# Substitutions in a nanobody against a plant MADS-box protein

The target is a MADS-box domain-containing protein from flowering plants (Mesangiospermae), and the sequence used may cover just one domain. The binder is a 116-residue nanobody.

Target sequence: MGRGKIAIERIDNTTNRQVTFSKRRGGLMKKARELAILCDADLALIVFSSTGRLYDFTSSSGMEAILERYQENPEL

Starting nanobody: EVQLVESGGGLVQPGRSLTLSCAASGFISNFDILGWYRQAPGKQRELVAAIVPRITLYADSVKGRFTISRDNAKNSIYLQMNSLRPEDTALYYCAAYRFSTRVWYWGQGTQVTVSS

Predicted starting complex, target first:
């Protein structure tokens, strides 16, 4: 009964890569939502899979408002 | 609602260039992501290039050879394809996406065939 730490490098097996992407993307979306709510943070998340499928999330301010602020600060 | 119509596909020899065009029936400035996808027979549709706010993205297989661009005045999106290879053979789709609605709009596609 032990948990091994996965090395952070490219996963070569396509099936394992897709499964890992789904799981980690789901966890990332959950953490982003929690951060926005718990900390009143303003954030946007845009993810393209390796085949180009798009997943996105924005806090209550909305994507347009967040992007407008981002574009005002091009050298962050 | 917008309609997207691709053009510029055809049969070309390896090493040659093509420019694909995508005409939109509405303002492309109303969309947050503009892109080109392709699908070869028996394969999944894959991203080729996309314009995302402040960022232009390319698939690794086309980086350095293909260039996506837009002309808001003409409501058009372009894909310049240089140094074409047989593996670039596919049906190419123009796509547009808006974050607020989470709706993708797709064209019917234009065929690109690279063969000697």
């Amino acid at each position: 009964m032990g948990r091994g730490k996965i090395a952070i490098e490219r996963i070569d097996n396509t099936t394992n890569r897709q499964v890992t992407f789904s799981k980690r993307r789901g966890g990332l979306m959950k953490k982003a939502r929690e951060l926005a709510i718990l900390c009143d943070a303003d954030l946007a998340l845009i993810v393209f899979s390796s085949t180009g499928r798009l997943y996105d999330f924005t806090s209550s301010s909305g994507m347009e408002a967040i992007l407008e602020r981002y574009q005002e600060n091009p050298e962050l | 609602e917008v309609q997207l119509v691709e053009s510029g596909g055809g049969l070309v020899q390896p090493g040659r260039s093509l420019t694909l065009s995508c005409a939109a029936s509405g303002f492309i400035s109303n969309f947050d992501i503009l892109g080109w996808y392709r699908q070869a027979p028996g394969k999944q549709r894959e991203l080729v290039a996309a314009i995302v706010p402040r960022i232009t993205l390319y698939a690794d297989s086309v980086k350095g050879r293909f260039t996506i661009s837009r002309d808001n005045a003409k409501n058009s999106i372009y894909l310049q394809m240089n140094s074409l290879r047989p593996e670039d053979t596919a049906l190419y789709y123009c796509a547009a996406y808006r974050f607020s609605t989470r709706v993708w709009y797709w064209g019917q596609g234009t065929q690109v065939t690279v063969s000697s």

Numbering is sequential along each chain and follows no antibody scheme. The target site spans a strand surface (I46, F48, G52, L54, D56), a helical stretch (M63, E64, L67, E68, Y70, Q71) and nearby loop residues, including T51, N73 and P74. All structures and binding effects here come from computation, not measurement.

Every substitution is in the nanobody. Each mutant is built on and compared with the running best, initially the starting design.

## 1. I33->E, F99->Y

I33 in CDR1 lies against target F48 and L54, while F99 in CDR3 meets target I46, M63 and L67. With glutamate and tyrosine in their places, the mutant ranks far lower and is dropped. It yields no reliable pose. Burying a charge or a hydroxyl among nonpolar side chains is probably costly, though the two effects cannot be separated.

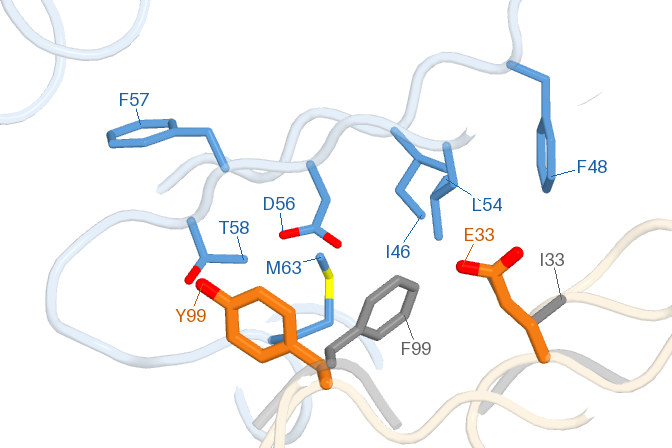
F99->Y and I33->E are laid onto the earlier pose near target I46, F48, L54 and M63, with old side chains gray, new ones orange and target residues blue. Here and below, any dashes link polar atoms that lie close in one sampled model; the text follows the consensus of the predictions, so the two can differ.

## 2. P53->T, I55->L

In CDR2, P53 touches target L67, and I55 has no consistent partner. The pair is predicted to improve binding and becomes the running best.

T53 reaches target Y70 and Q71 as well as L67, and L55 settles against Y70. Broader coverage of the helix seems to outweigh the losses: binder R54 stops packing against Q71, and binder Y97 and R102 give up hydrogen bonds to target D56.

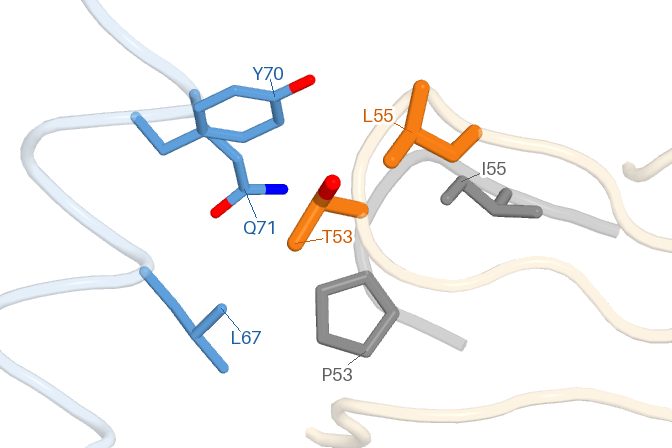
P53->T and I55->L are shown with target L67, Y70 and Q71.

## 3. T53->M, R54->M

T53 contacts target L67, Y70 and Q71. Binder R54 lies along target Y70 and P74 and hydrogen-bonds to the Y70 backbone. Methionine at both positions is inferior by the score, so the running best stands. M53 retains only L67, and M54 touches only Q71. Methionine's side chain cannot donate a hydrogen bond, which may explain part of the decline.

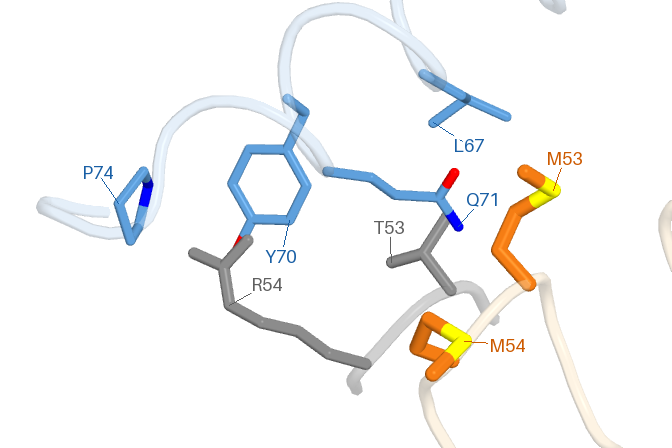
R54->M and T53->M appear beside target L67, Y70, Q71 and P74.

## 4. T53->S, R54->F, S100->Y

The same helix-facing CDR2 pair changes along with S100, a CDR3 residue that grazes target E64. This mutant ranks lower and is not kept. S53 only brushes target L67 and Q71, F54 meets Y70 and Q71 without the hydrogen bond, and Y100 remains marginal at E64. Losing threonine's methyl group and arginine's polar tip plausibly loosens the fit.

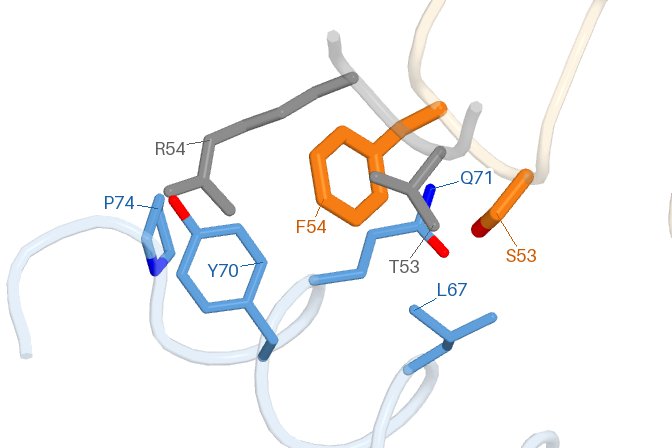
R54->F and T53->S are drawn with target L67, Y70, Q71 and P74.

## 5. Y97->R, S100->R, R102->K

Within CDR3, Y97 rests on target L54, S100 skims target E64, and R102 forms a salt bridge with target D56. The substitutions are predicted to impair binding and are discarded. No dependable pose emerges. One possible cause is that a charged residue at 97 covers the target leucine less well than an aromatic ring does.

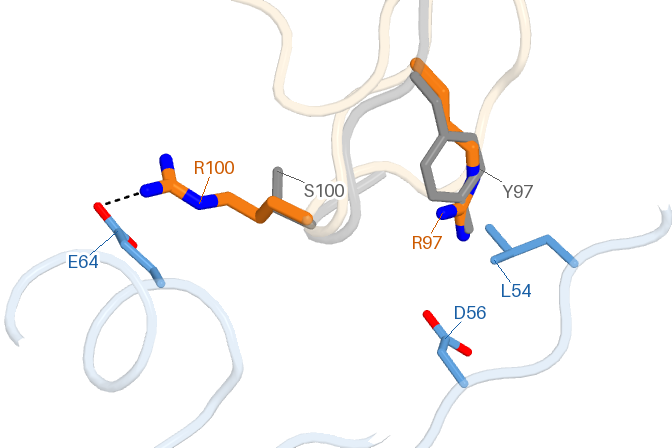
Y97->R and S100->R are shown near target L54, D56 and E64.

## 6. R54->M, L55->Y

Binder R54 and L55 both lean on target Y70, with R54 also bonding to its backbone and touching P74. The mutant ranks below the running best, which stays. M54 has no lasting contact, Y55 hardly reaches Y70, and binder F99 loses target L67. Hydrogen bonds to target D56 return, but apparently do not make up for reduced contact with the helix.

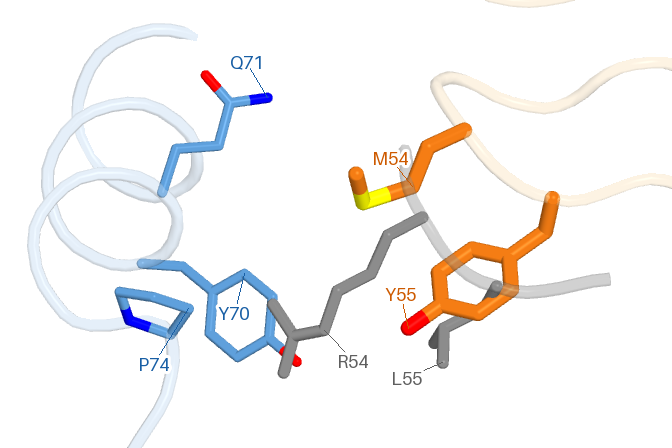
R54->M and L55->Y appear with target Y70, Q71 and P74.

## 7. I33->T, R98->K

I33 covers target F48 and L54, whereas R98 in CDR3 has only glancing contact with target E64. By the score this pair is far inferior, and it is dropped. The complex cannot be modelled with confidence. As in mutant 1, a more polar residue at 33 faces a hydrophobic patch, making it the likelier cause, although K98 may contribute.

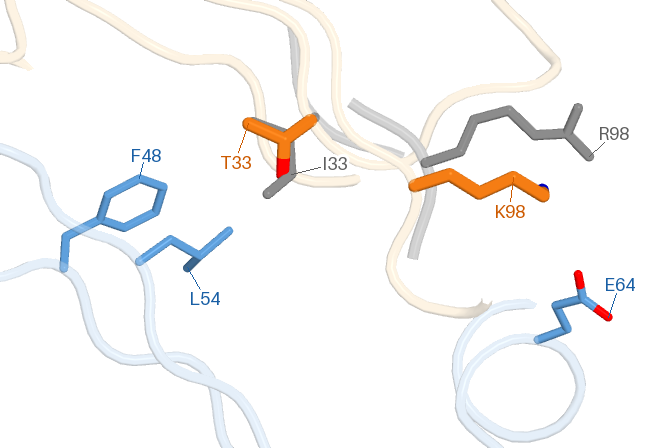
I33->T and R98->K are drawn beside target F48, L54 and E64.

## 8. L55->Y, L57->M

These CDR2 leucines touch different parts of the target: L55 meets Y70, and L57 meets F48. Replacing them is predicted to impair binding, so both stay. M57 preserves the F48 contact, but Y55 disengages and binder R54 loses its hold on target Y70 and P74. Tyrosine at 55 again makes less contact than leucine, perhaps because its ring fits poorly there.

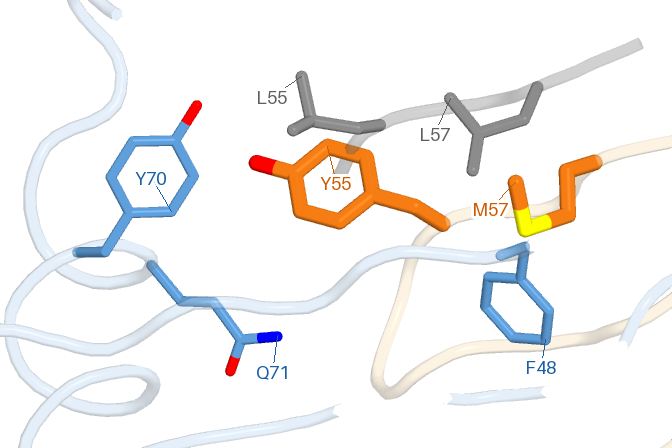
L57->M and L55->Y are shown with target F48, Y70 and Q71.

## 9. I33->V, R102->K, W104->L

I33 sits on target F48 and L54, R102 pairs with target D56, and W104 in CDR3 also covers L54. The mutant ranks lower and is set aside.

V33 and K102 keep their predecessors' contacts, but L104 merely grazes target G52, and the pose shifts. Despite new packing by CDR2, framework Y37 loses target G52, and framework L47 loses its backbone hydrogen bond to target T51. Smaller side chains over the strands may let the nanobody slip.

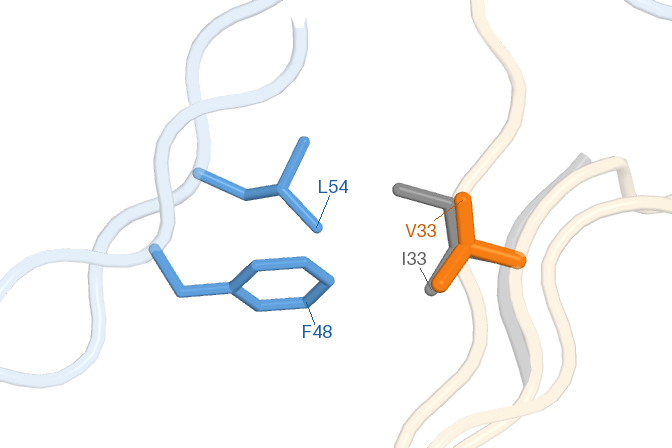
I33->V appears near target F48 and L54, with the old binder laid onto the new pose.

## 10. F31->L, Y97->F

F31 in CDR1 has no stable target contact, and Y97 lies against target L54. Superior by the score, this mutant becomes the running best. L31 is also unengaged, and F97 keeps L54. Binder F99 gains L54, while binder V52 loses target F48. Removing a hydroxyl beside a nonpolar surface may help, but the contacts do not clearly explain the gain or assign it to either substitution.

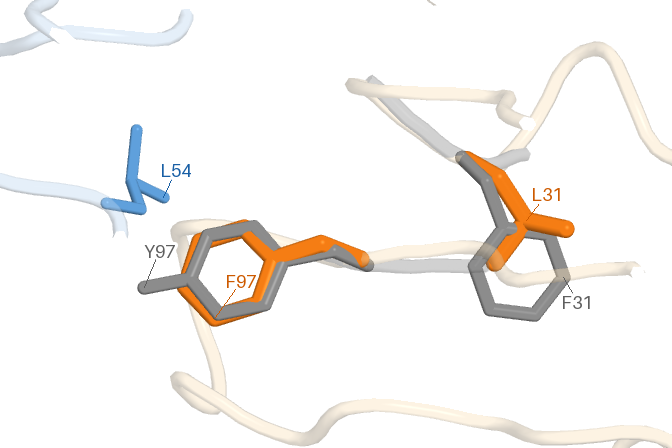
Y97->F and F31->L are shown with target L54.

## 11. D32->S, L57->W, V103->T

D32 in CDR1 sits close to target E64, another negative charge. L57 touches target F48, and V103 in CDR3 has no regular partner. Together the substitutions are predicted to improve binding, and all three are carried forward.

W57 spans target I46 and F48. S32 and T103 make no steady contact, but binder L31 now lies against target E64, L67 and E68. Backbone hydrogen bonds from binder R54 and S100 disappear, as does the contact of F99 with target L54. Wider strand coverage and relief of charge repulsion are both plausible contributors.

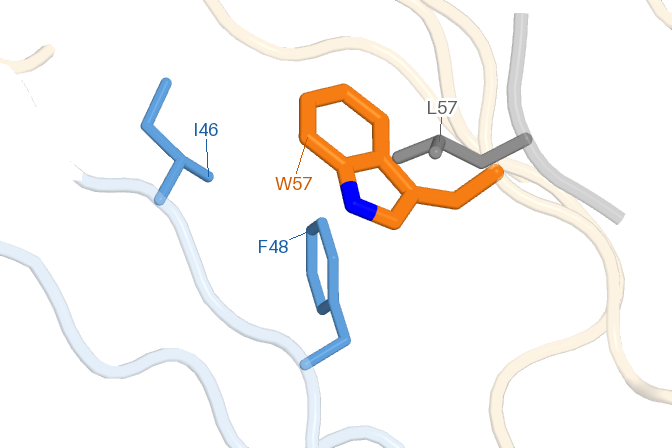
L57->W is drawn with target I46 and F48.

## 12. L31->F, T53->P, W57->L

Three positions revert to their starting residues. On the target, L31 contacts E64, L67 and E68, T53 contacts L67 and Q71, and W57 covers I46 and F48. The reversion ranks far lower and is discarded. No trustworthy pose results, but it probably sacrifices packing on helix and strands at once.

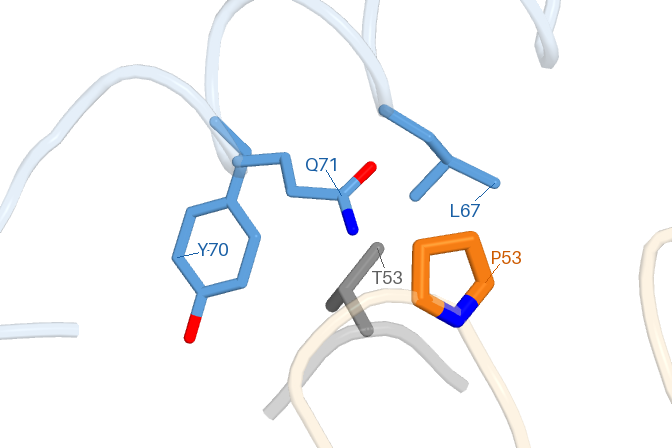
T53->P is shown beside target L67, Y70 and Q71.

## 13. A50->R, S100->T

A50 in CDR2 now rests against target F48, and S100 lightly touches target E64. This mutant is predicted to impair binding greatly, leaving the running best unchanged. R50 still contacts F48 and T100 makes a backbone hydrogen bond to E64, but binder L31 loses its packing on the helix. A long, charged side chain in alanine's space may be hard to bury and may displace neighbouring loops.

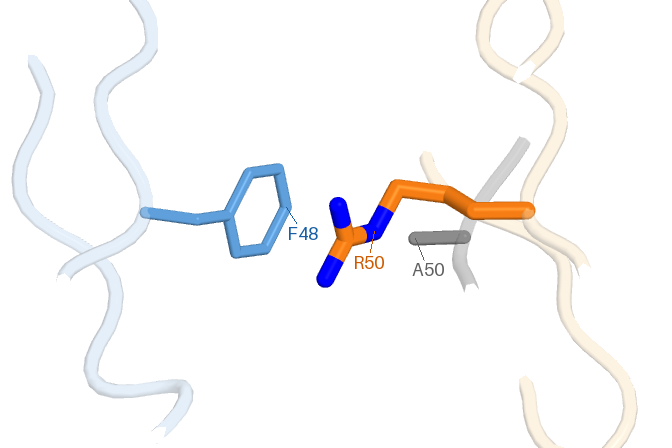
A50->R appears with target F48.

## 14. A50->L, W57->R, F99->H

A50 touches target F48, W57 covers target I46 and F48, and F99 nestles among target I46, D56, M63 and L67. The combination is far inferior by the score and is not retained. Its pose is too uncertain to interpret. Polar replacements for the aromatics probably suit this hydrophobic surface poorly, and leucine at 50 may add crowding.

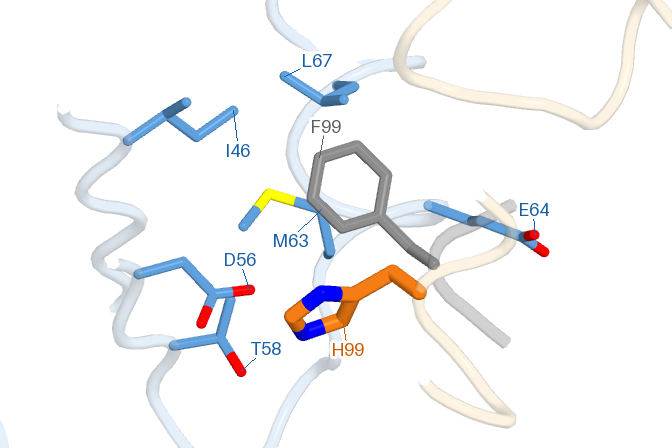
F99->H is drawn among target I46, D56, M63 and L67.

## 15. R54->L, W57->A

Binder R54 now hydrogen-bonds to target Y70 and to the backbones of Y70 and N73, while lying along Y70 and P74. W57 covers target I46 and F48. The mutant ranks lower and is dropped. The new leucine keeps only P74, and A57 has no persistent contact. Lost hydrogen bonds and lost aromatic packing could each account for the result.

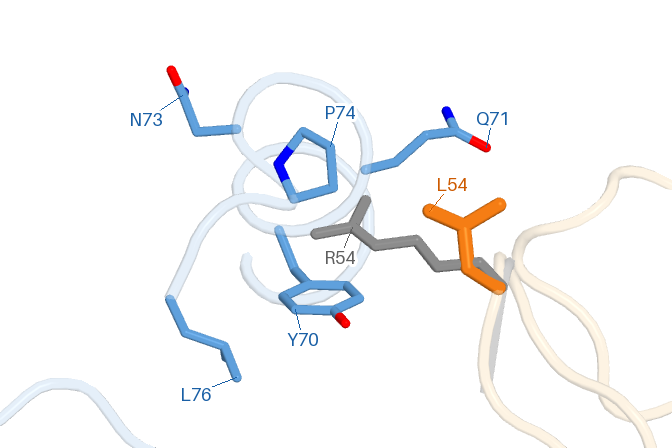
R54->L is shown with target Y70, Q71, N73, P74 and L76.

## 16. L31->N, R54->I

L31 lies across target E64, L67 and E68, while binder R54 engages target Y70, N73 and P74. The pair is predicted to impair binding, and the running best holds. N31 keeps E64 and L67 and hydrogen-bonds to the E64 backbone, but loses E68. I54 simply rests on Y70. The new hydrogen bond apparently cannot repay the lost packing and arginine interactions.

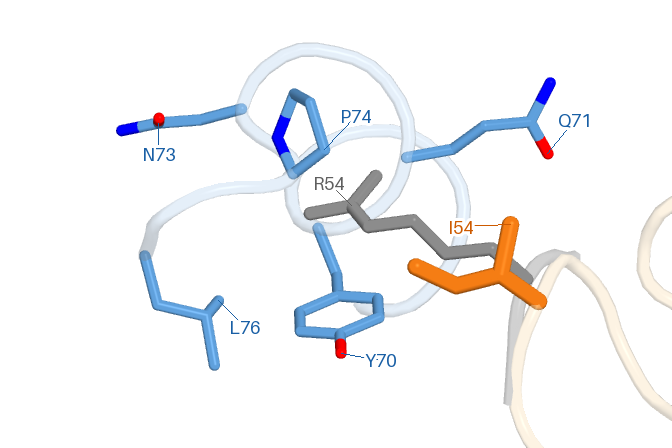
R54->I appears beside target Y70, Q71, N73, P74 and L76.

## The overall best design

Mutant 11 is the overall best. It carries F31->L, D32->S, P53->T, I55->L, L57->W, Y97->F and V103->T, and ranks far higher than the start. Its interface is predicted with moderate confidence.

Final sequence: EVQLVESGGGLVQPGRSLTLSCAASGFISNLSILGWYRQAPGKQRELVAAIVTRLTWYADSVKGRFTISRDNAKNSIYLQMNSLRPEDTALYYCAAFRFSTRTWYWGQGTQVTVSS

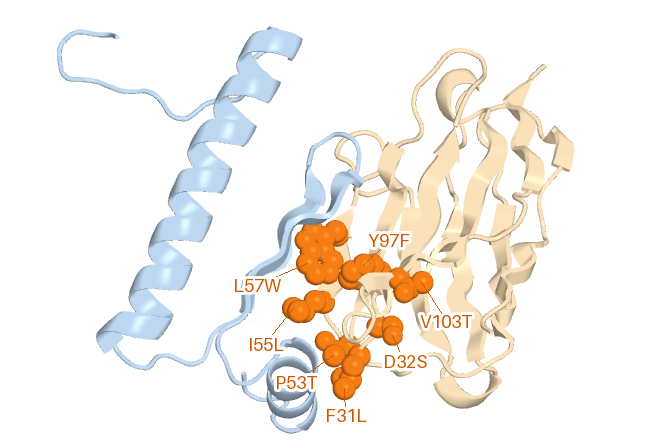
The whole final complex shows the target in pale blue, the binder in pale orange and the side chains that differ from the start as orange spheres.

## What this target wants from a binder

Because substitutions always come in groups here, preferences at single positions are inferences. Over target I46, F48 and L54, the predictions favor a hydrophobic cover: binder I33, a small A50, and aromatics at 57, 97, 99 and 104, with F99 also reaching target M63 and L67. Framework Y37 and L47 border this patch, and binder R102 pairs with target D56.

Along the helix, they favor medium-sized side chains, namely binder L31, T53 and L55, and possibly a neutral residue at 32 near target E64. Arginine at binder position 54 supplies hydrogen bonds around target Y70 and N73, and every mutant replacing it ranks lower.

The predictions disfavor designs with polar or charged replacements at binder positions 33, 57, 97 or 99, bulk at 50, or tyrosine at 55. Several lower-ranking mutants regain hydrogen bonds to target D56, so those bonds appear to be a poor trade for packing against the helix.